# Side-chain swaps in a nanobody against a polyhydroxyalkanoic acid system protein

The starting design was a 125-residue nanobody directed at a polyhydroxyalkanoic acid system protein from Sandaracinomonas limnophila.

Target sequence: MEMKAKEVINYIGELRKKVIEKYSDSEYLIEIEWNGAIQAHSIKFGMDYSTQELEMILPIVWERGAEKAGQKLQILLEQYQKQNGYLKG

Starting nanobody: QVQLVESGGGLVQAGGSLRLACIASGRTSSTDIMAWFRQAPGKEREFVAAIDIGFGVTYYGESVKGRFTISRDNAKNTVYLQMNRLKPEDTAVYFCAAFRFVKDSSGNEDILDFWGQGTQVTVSS

This is the structural model for those sequences.
Amino acid sequence: MEMKAKEVINYIGELRKKVIEKYSDSEYLIEIEWNGAIQAHSIKFGMDYSTQELEMILPIVWERGAEKAGQKLQILLEQYQKQNGYLKG
Amino acid sequence: QVQLVESGGGLVQAGGSLRLACIASGRTSSTDIMAWFRQAPGKEREFVAAIDIGFGVTYYGESVKGRFTISRDNAKNTVYLQMNRLKPEDTAVYFCAAFRFVKDSSGNEDILDFWGQGTQVTVSS
Repeated sequence: MEMKAKEVINYIGELRKKVIEKYSDSEYLIEIEWNGAIQAHSIKFGMDYSTQELEMILPIVWERGAEKAGQKLQILLEQYQKQNGYLKG
Repeated sequence: QVQLVESGGGLVQAGGSLRLACIASGRTSSTDIMAWFRQAPGKEREFVAAIDIGFGVTYYGESVKGRFTISRDNAKNTVYLQMNRLKPEDTAVYFCAAFRFVKDSSGNEDILDFWGQGTQVTVSS
């Protein structure tokens, strides 16, 4: 079972890497681009922030972005699966 | 490592519902995937559902899509499988599993797997 289960999980791992989402926070001028495996490709700042400001703001923006990205990635991954086939067990 | 404890299995009539829980203990990673697999007598183990721990994206096997819902409670480190409109063909031992994506010393990707003991679900007609 280990080999077959790992094949399914590896497929999911590769699939989630193919979907890229960008989150732009409207309150704090910070933009994060991830793929579905939470691999950040870039972080852009729309203004200069001090280290102390970033320590306070980044966790907030990250949490907001992760929630929104997850919602959008779910939709895109479902559309991908409908077009290309659902996972078989 | 990660230890997984399943609960919620049992006997149910066709058309009924059950909710399985899988409590994970030990270290987890935001890139981990938690999943349910099942194995009926005389059959190979079948993928049921998965959820990534990071973004919470869910994945379903074709035979259960629309009837089963996987979800998580990060505060309790617990993953649930809500099984609705159960059919006799859903009868199986259900296994919770966790999968961690790692890189070995050469930088190649590998997947570590951790499994629960399984819980029996029996759906009578």

The nanobody lay across a largely helical surface. Its framework and CDR3 covered the target helix bearing Lys6, Ile9 and Ile12, while CDR2 set Phe55 among target Trp34, Ile38, Ala66 and Leu73. All structures and outcomes here came from computational prediction of the interface, not from measurement.

Numbering is sequential along each chain and follows no antibody scheme. Every swap was in the nanobody, and each mutant was compared with the reference, the best design up to that point.

## Swaps to Glu33, Met52, Tyr55 and Arg56

Glutamate in place of Ile33, methionine in place of Asp52, tyrosine in place of Phe55 and arginine in place of Gly56 gave a predicted loss of binding. The mutant could not be placed reliably and was dropped. Ile33 had rested on target Ile9, Ile12 and Arg16, and Phe55 in a mostly nonpolar pocket, so added polarity may have suited neither site.

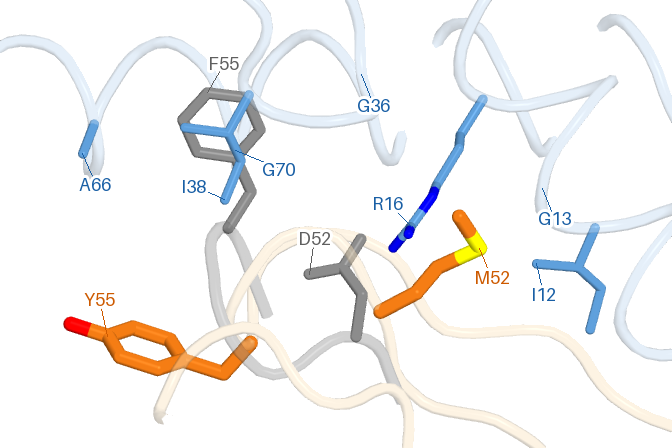
Tyrosine in place of Phe55 and methionine in place of Asp52, overlaid on the earlier pose near target Arg16 and Ile38, with old side chains gray, new ones orange and target residues blue. Each close-up shows one of several predicted models, with close polar atoms joined by dashes; the text counts only contacts that most of the models share.

## Swap to Glu113

Given glutamate in place of Asp113, expected binding was essentially unaltered. The longer acid still touched target Lys6 but lost the salt bridge, while nanobody Asp110 formed one, perhaps compensating. The reference stood.

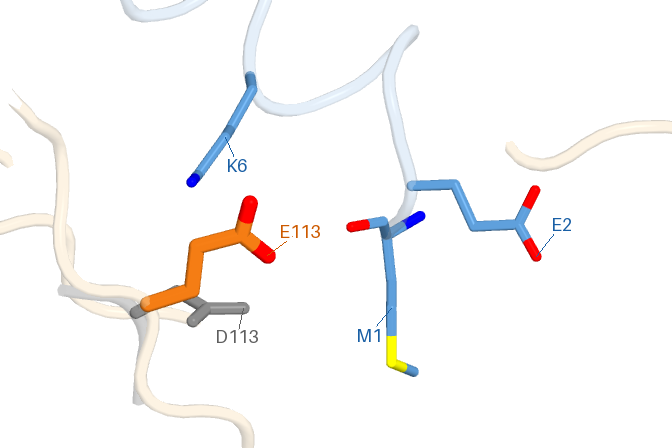
Glutamate in place of Asp113, beside target Glu2 and Lys6.

## Swap to Glu50

The mutant with glutamate in place of Ala50 was predicted to bind more strongly and became the reference. Alanine had only grazed target Ile12, whereas glutamate lay against it and formed a salt bridge with target Arg16. Nanobody Asp52 and Val57 also engaged Arg16, although Thr31 lost its backbone hydrogen bond there. Pairing the arginine's positive charge probably drove the gain.

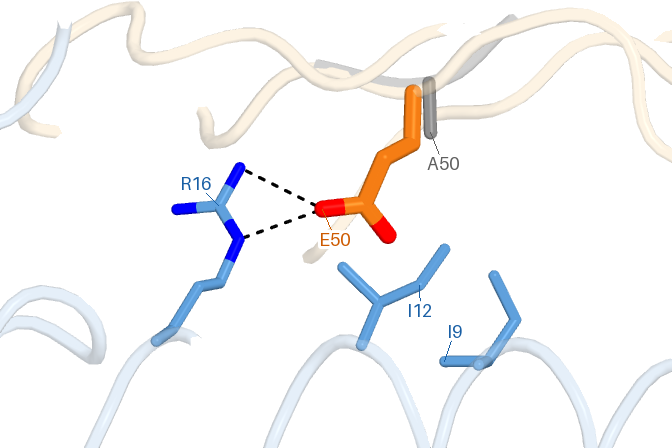
Glutamate in place of Ala50, with target Ile9, Ile12 and Arg16.

## Swap to Glu113 alongside Glu50

Engineered into the new reference, glutamate in place of Asp113 roughly preserved predicted binding. The salt bridge to target Lys6 again passed to nanobody Asp110, and the swap was not kept.

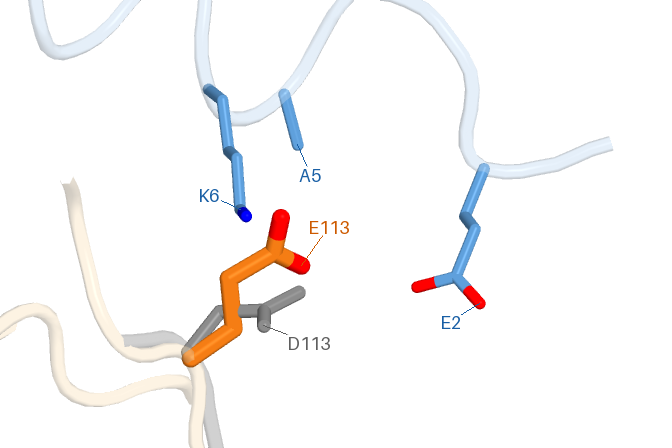
Glutamate in place of Asp113, near target Ala5 and Lys6.

## Swaps to Arg50, Leu55, Phe57 and His59

With arginine in place of Glu50, leucine in place of Phe55, phenylalanine in place of Val57 and histidine in place of Tyr59, predicted binding deteriorated sharply. The pose shifted, and both the salt bridge from position 50 and the backbone hydrogen bond from position 57 to target Arg16 disappeared. Leu55 reached only target Ala37 and Ile38. Charge reversal and a vacated pocket were both plausible causes, and the mutant was discarded.

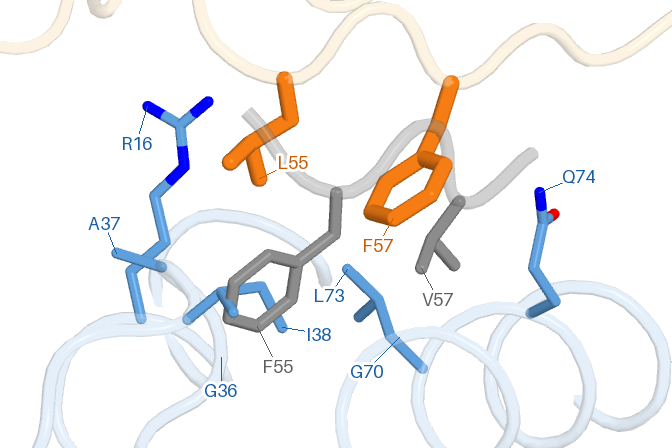
Leucine in place of Phe55 and phenylalanine in place of Val57, among target Arg16, Ile38 and Leu73.

## Swaps to Met31, Trp35, Trp54 and Leu59

Methionine in place of Thr31, tryptophans in place of Ala35 and Gly54, and leucine in place of Tyr59 produced a large predicted loss of binding, leaving the reference unchanged. Trp35 reached target Val8, Ile9 and Ile12, and Trp54 reached target Ile38 and Trp62. However, nanobody Glu50 came away from Ile12, suggesting that the added bulk disturbed the existing fit.

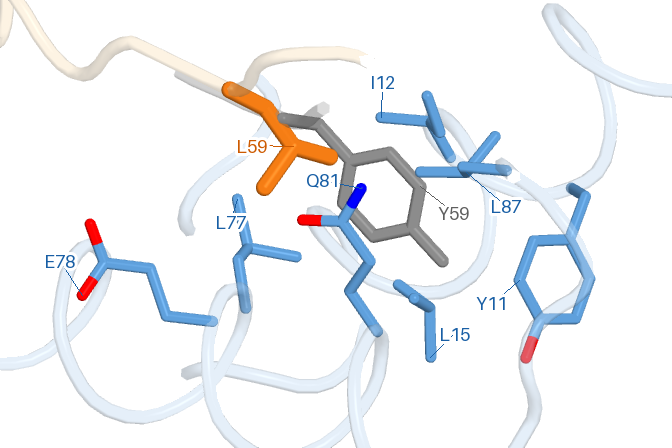
Leucine in place of Tyr59, with target Ile12, Leu77, Gln81 and Leu87.

## Swaps to Asn34, Met52, Ser54 and Ile57

Given asparagine in place of Met34, methionine in place of Asp52, serine in place of Gly54 and isoleucine in place of Val57, expected binding was greatly diminished. No dependable pose emerged, and nothing was kept. Methionine could not supply the salt bridge that Asp52 now made with target Arg16. Met34 had no stable target contact, but usually supports a nanobody's core.

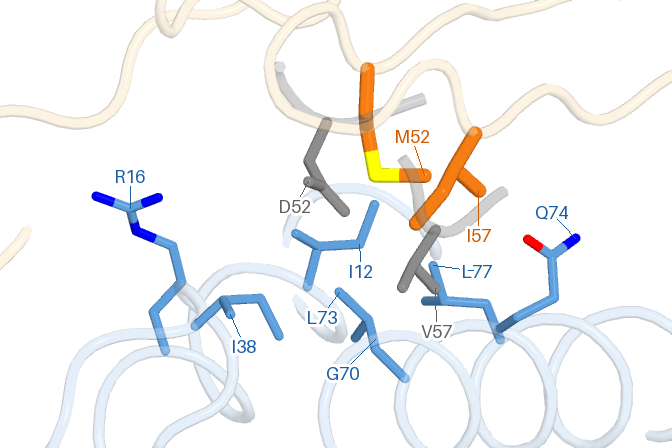
Isoleucine in place of Val57 and methionine in place of Asp52, near target Arg16, Ile38 and Gln74.

## Swaps to Ser50, Met55, Leu59 and Tyr111

The mutant with serine in place of Glu50, methionine in place of Phe55, leucine in place of Tyr59 and tyrosine in place of Ile111 was predicted to bind far less strongly and was set aside. Serine gave up the salt bridge to target Arg16, and methionine missed target Trp34, Ala66 and Leu73. A new hydrogen bond from Tyr111 to Arg16 apparently could not compensate.

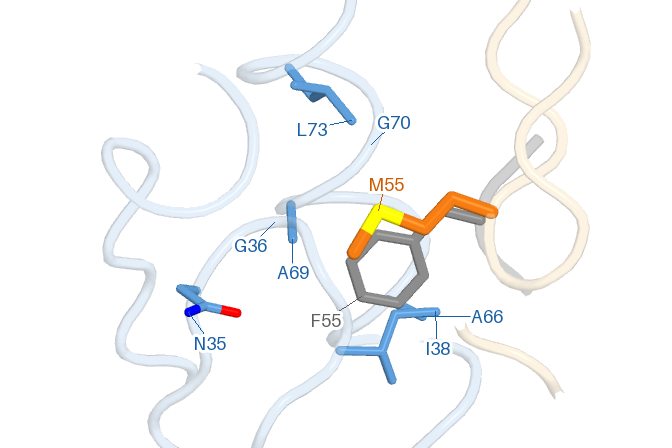
Methionine in place of Phe55, among target Ile38, Ala66 and Leu73.

## Swaps to Val54, Asn59, Trp99 and Leu102

Valine in place of Gly54, asparagine in place of Tyr59, tryptophan in place of Phe99 and leucine in place of Val102 tightened predicted binding, and all were carried forward. Val54 added nonpolar contact with target Ile38 and Trp62, and Trp99 spanned target Ile9 and Ile12, where phenylalanine had reached only Ile9. Asn59 traded broad packing for a hydrogen bond to target Gln81, while Leu102 made no lasting contact. The individual contributions could not be separated.

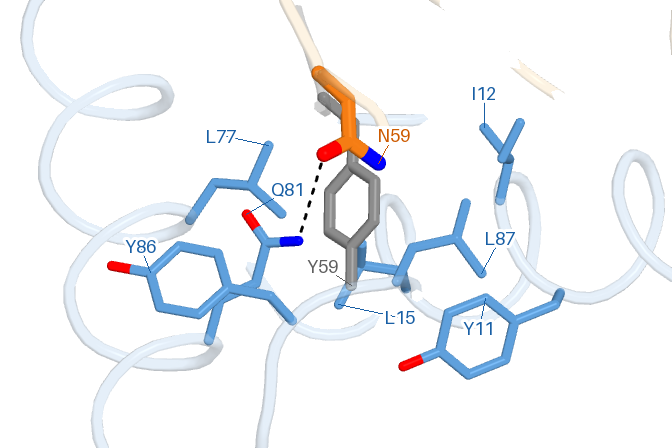
Asparagine in place of Tyr59, with target Leu77, Gln81 and Leu87.

## Swap to Asp50

With aspartate in place of Glu50, predicted binding deteriorated, so glutamate stayed. The shorter acid kept both the contact with target Ile12 and the salt bridge to target Arg16, so these did not explain the result. Losses elsewhere, including the bridge between nanobody Lys65 and target Glu78, hinted at a subtly altered fit.

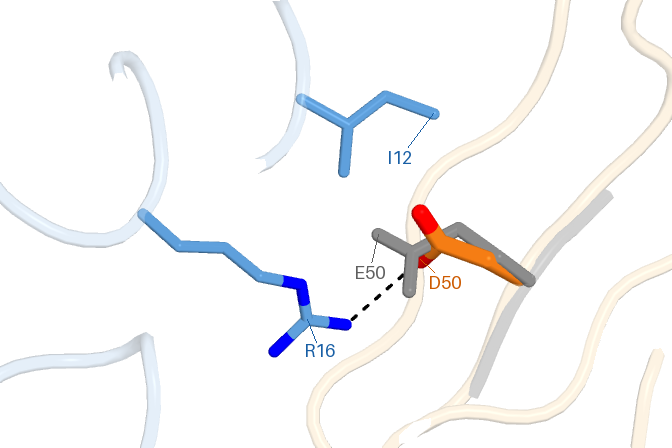
Aspartate in place of Glu50, beside target Ile12 and Arg16.

## Swaps to Leu32, Leu55, Arg58 and Arg59

The predicted outcome of leucines in place of Asp32 and Phe55 and arginines in place of Thr58 and Asn59 was a severe loss of binding. The mutant had no credible pose and was rejected. It removed the pocket's aromatic ring and altered both residues that had hydrogen-bonded to target Gln74 and Gln81, any of which could have mattered.

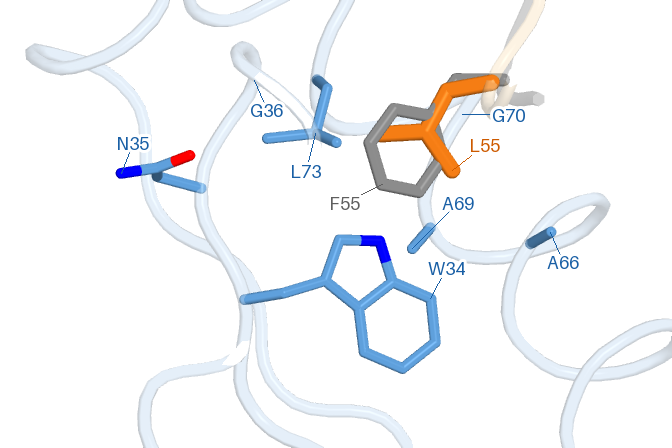
Leucine in place of Phe55, overlaid on the earlier pose among target Trp34, Ala66 and Leu73.

## Swap to Glu113 alongside Trp99

Given glutamate in place of Asp113, the model expected binding much like that of the reference, which was retained. Here either acid formed the salt bridge to target Lys6, suggesting that chain length mattered little.

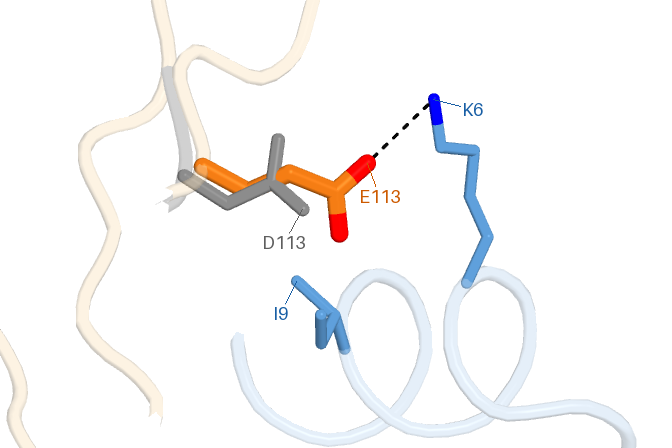
Glutamate in place of Asp113, with target Lys6 and Ile9.

## Swaps to Arg103, Gly109, Asp112 and Glu113

The mutant with arginine in place of Lys103, glycine in place of Glu109, aspartate in place of Leu112 and glutamate in place of Asp113 was predicted to bind more strongly and became the reference. Losing Glu109 cost a salt bridge to target Lys17 but may have relieved repulsion from target Glu14. Arg103 brushed target Ile38, Asp112 made no stable contact, and nanobody Phe101 gained target Arg16 and Ala37. Glu113 bridged to target Lys6 and touched Ile9, but had been neutral alone, so the gain probably needed other swaps.

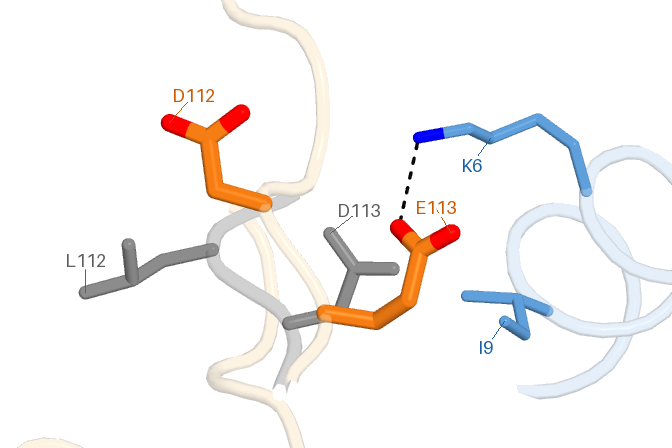
Glutamate in place of Asp113 and aspartate in place of Leu112, near target Lys6 and Ile9.

## Swap to Phe52

Engineered into the reference, phenylalanine in place of Asp52 greatly loosened predicted binding, left no trustworthy pose and was not kept. Aspartate had fitted against target Arg16 and Ile38 and paired with the arginine's charge. This single swap indicated that a large, uncharged ring was a poor substitute there.

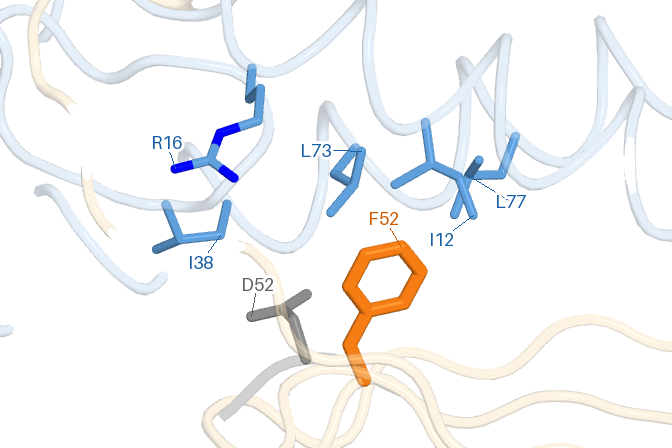
Phenylalanine in place of Asp52, with target Ile12, Arg16 and Ile38.

## Swaps to Tyr50, Tyr52, Ile101 and Phe111

With tyrosines in place of Glu50 and Asp52, isoleucine in place of Phe101 and phenylalanine in place of Ile111, predicted binding deteriorated steeply, and the reference stood. Both salt bridges to target Arg16 vanished, a loss that a hydrogen bond from Tyr52 probably could not offset. The pose moved, and nanobody Phe37 left target Ala5, Val8 and Ile9.

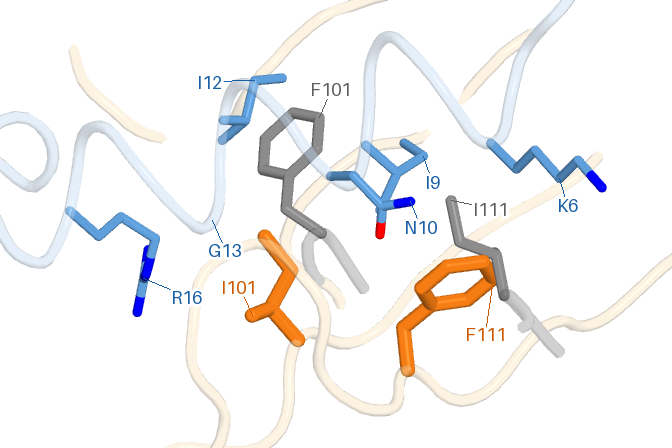
Isoleucine in place of Phe101 and phenylalanine in place of Ile111, near target Lys6, Ile9 and Ile12, with the old binder laid onto the new pose.

## Swaps to Tyr55, Thr57, Phe99 and Glu112

Tyrosine in place of Phe55, threonine in place of Val57, phenylalanine in place of Trp99 and glutamate in place of Asp112 gave a large predicted loss of binding. The mutant could not be positioned with confidence and was dropped. The first two swaps added hydroxyls to side chains that had rested on target Gly70 and Leu73, where burying polar groups may have been costly.

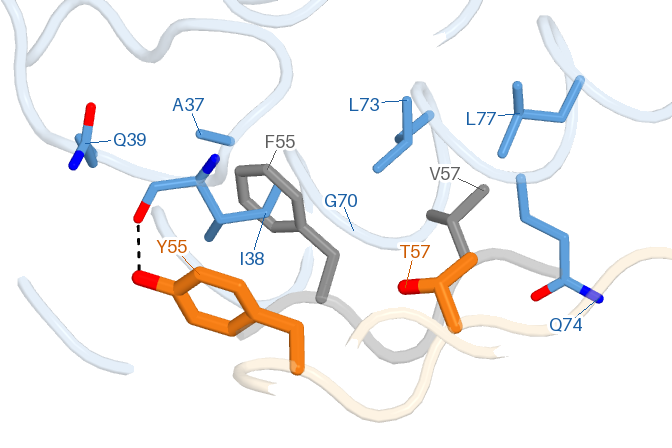
Tyrosine in place of Phe55 and threonine in place of Val57, near target Ile38, Gly70 and Leu73.

## The final design and the target's preferences

The best design carried Glu50, Val54, Asn59, Trp99, Leu102, Arg103, Gly109, Asp112 and Glu113. It had a confidently modelled interface and was predicted to bind far better than the start.

Final nanobody: QVQLVESGGGLVQAGGSLRLACIASGRTSSTDIMAWFRQAPGKEREFVAEIDIVFGVTNYGESVKGRFTISRDNAKNTVYLQMNRLKPEDTAVYFCAAWRFLRDSSGNGDIDEFWGQGTQVTVSS

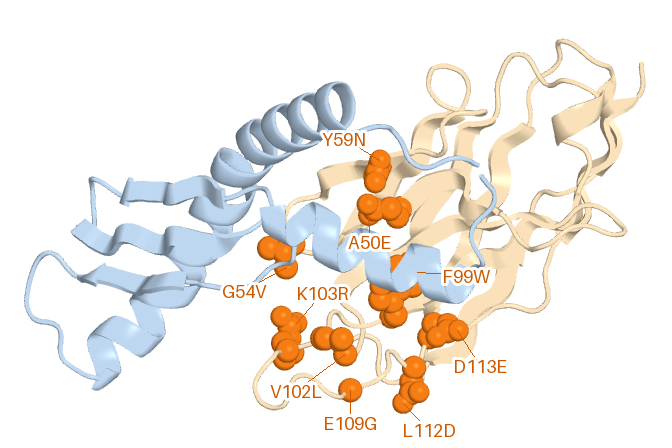
The final complex, with the target pale blue, the nanobody pale orange and side chains that differ from the start as orange spheres.

The predictions favored two acids against target Arg16: glutamate at nanobody position 50 and aspartate at 52, both supported by single swaps. They also favored phenylalanine at 55, in the pocket lined by target Trp34, Ile38 and Leu73, with valines at 54 and 57, although that evidence came only from combined swaps.

In the preferred model, nanobody Phe37, Phe47 and Trp99 covered the nonpolar helix face at target Val8, Ile9 and Ile12. Nanobody Thr58 and Asn59 supplied hydrogen bonds to target Gln74 and Gln81, and either acid at 113 suited target Lys6.

The predictions argued against removing either acid near target Arg16, shortening nanobody Glu50, making position 55 smaller or more polar, and adding several bulky side chains at once.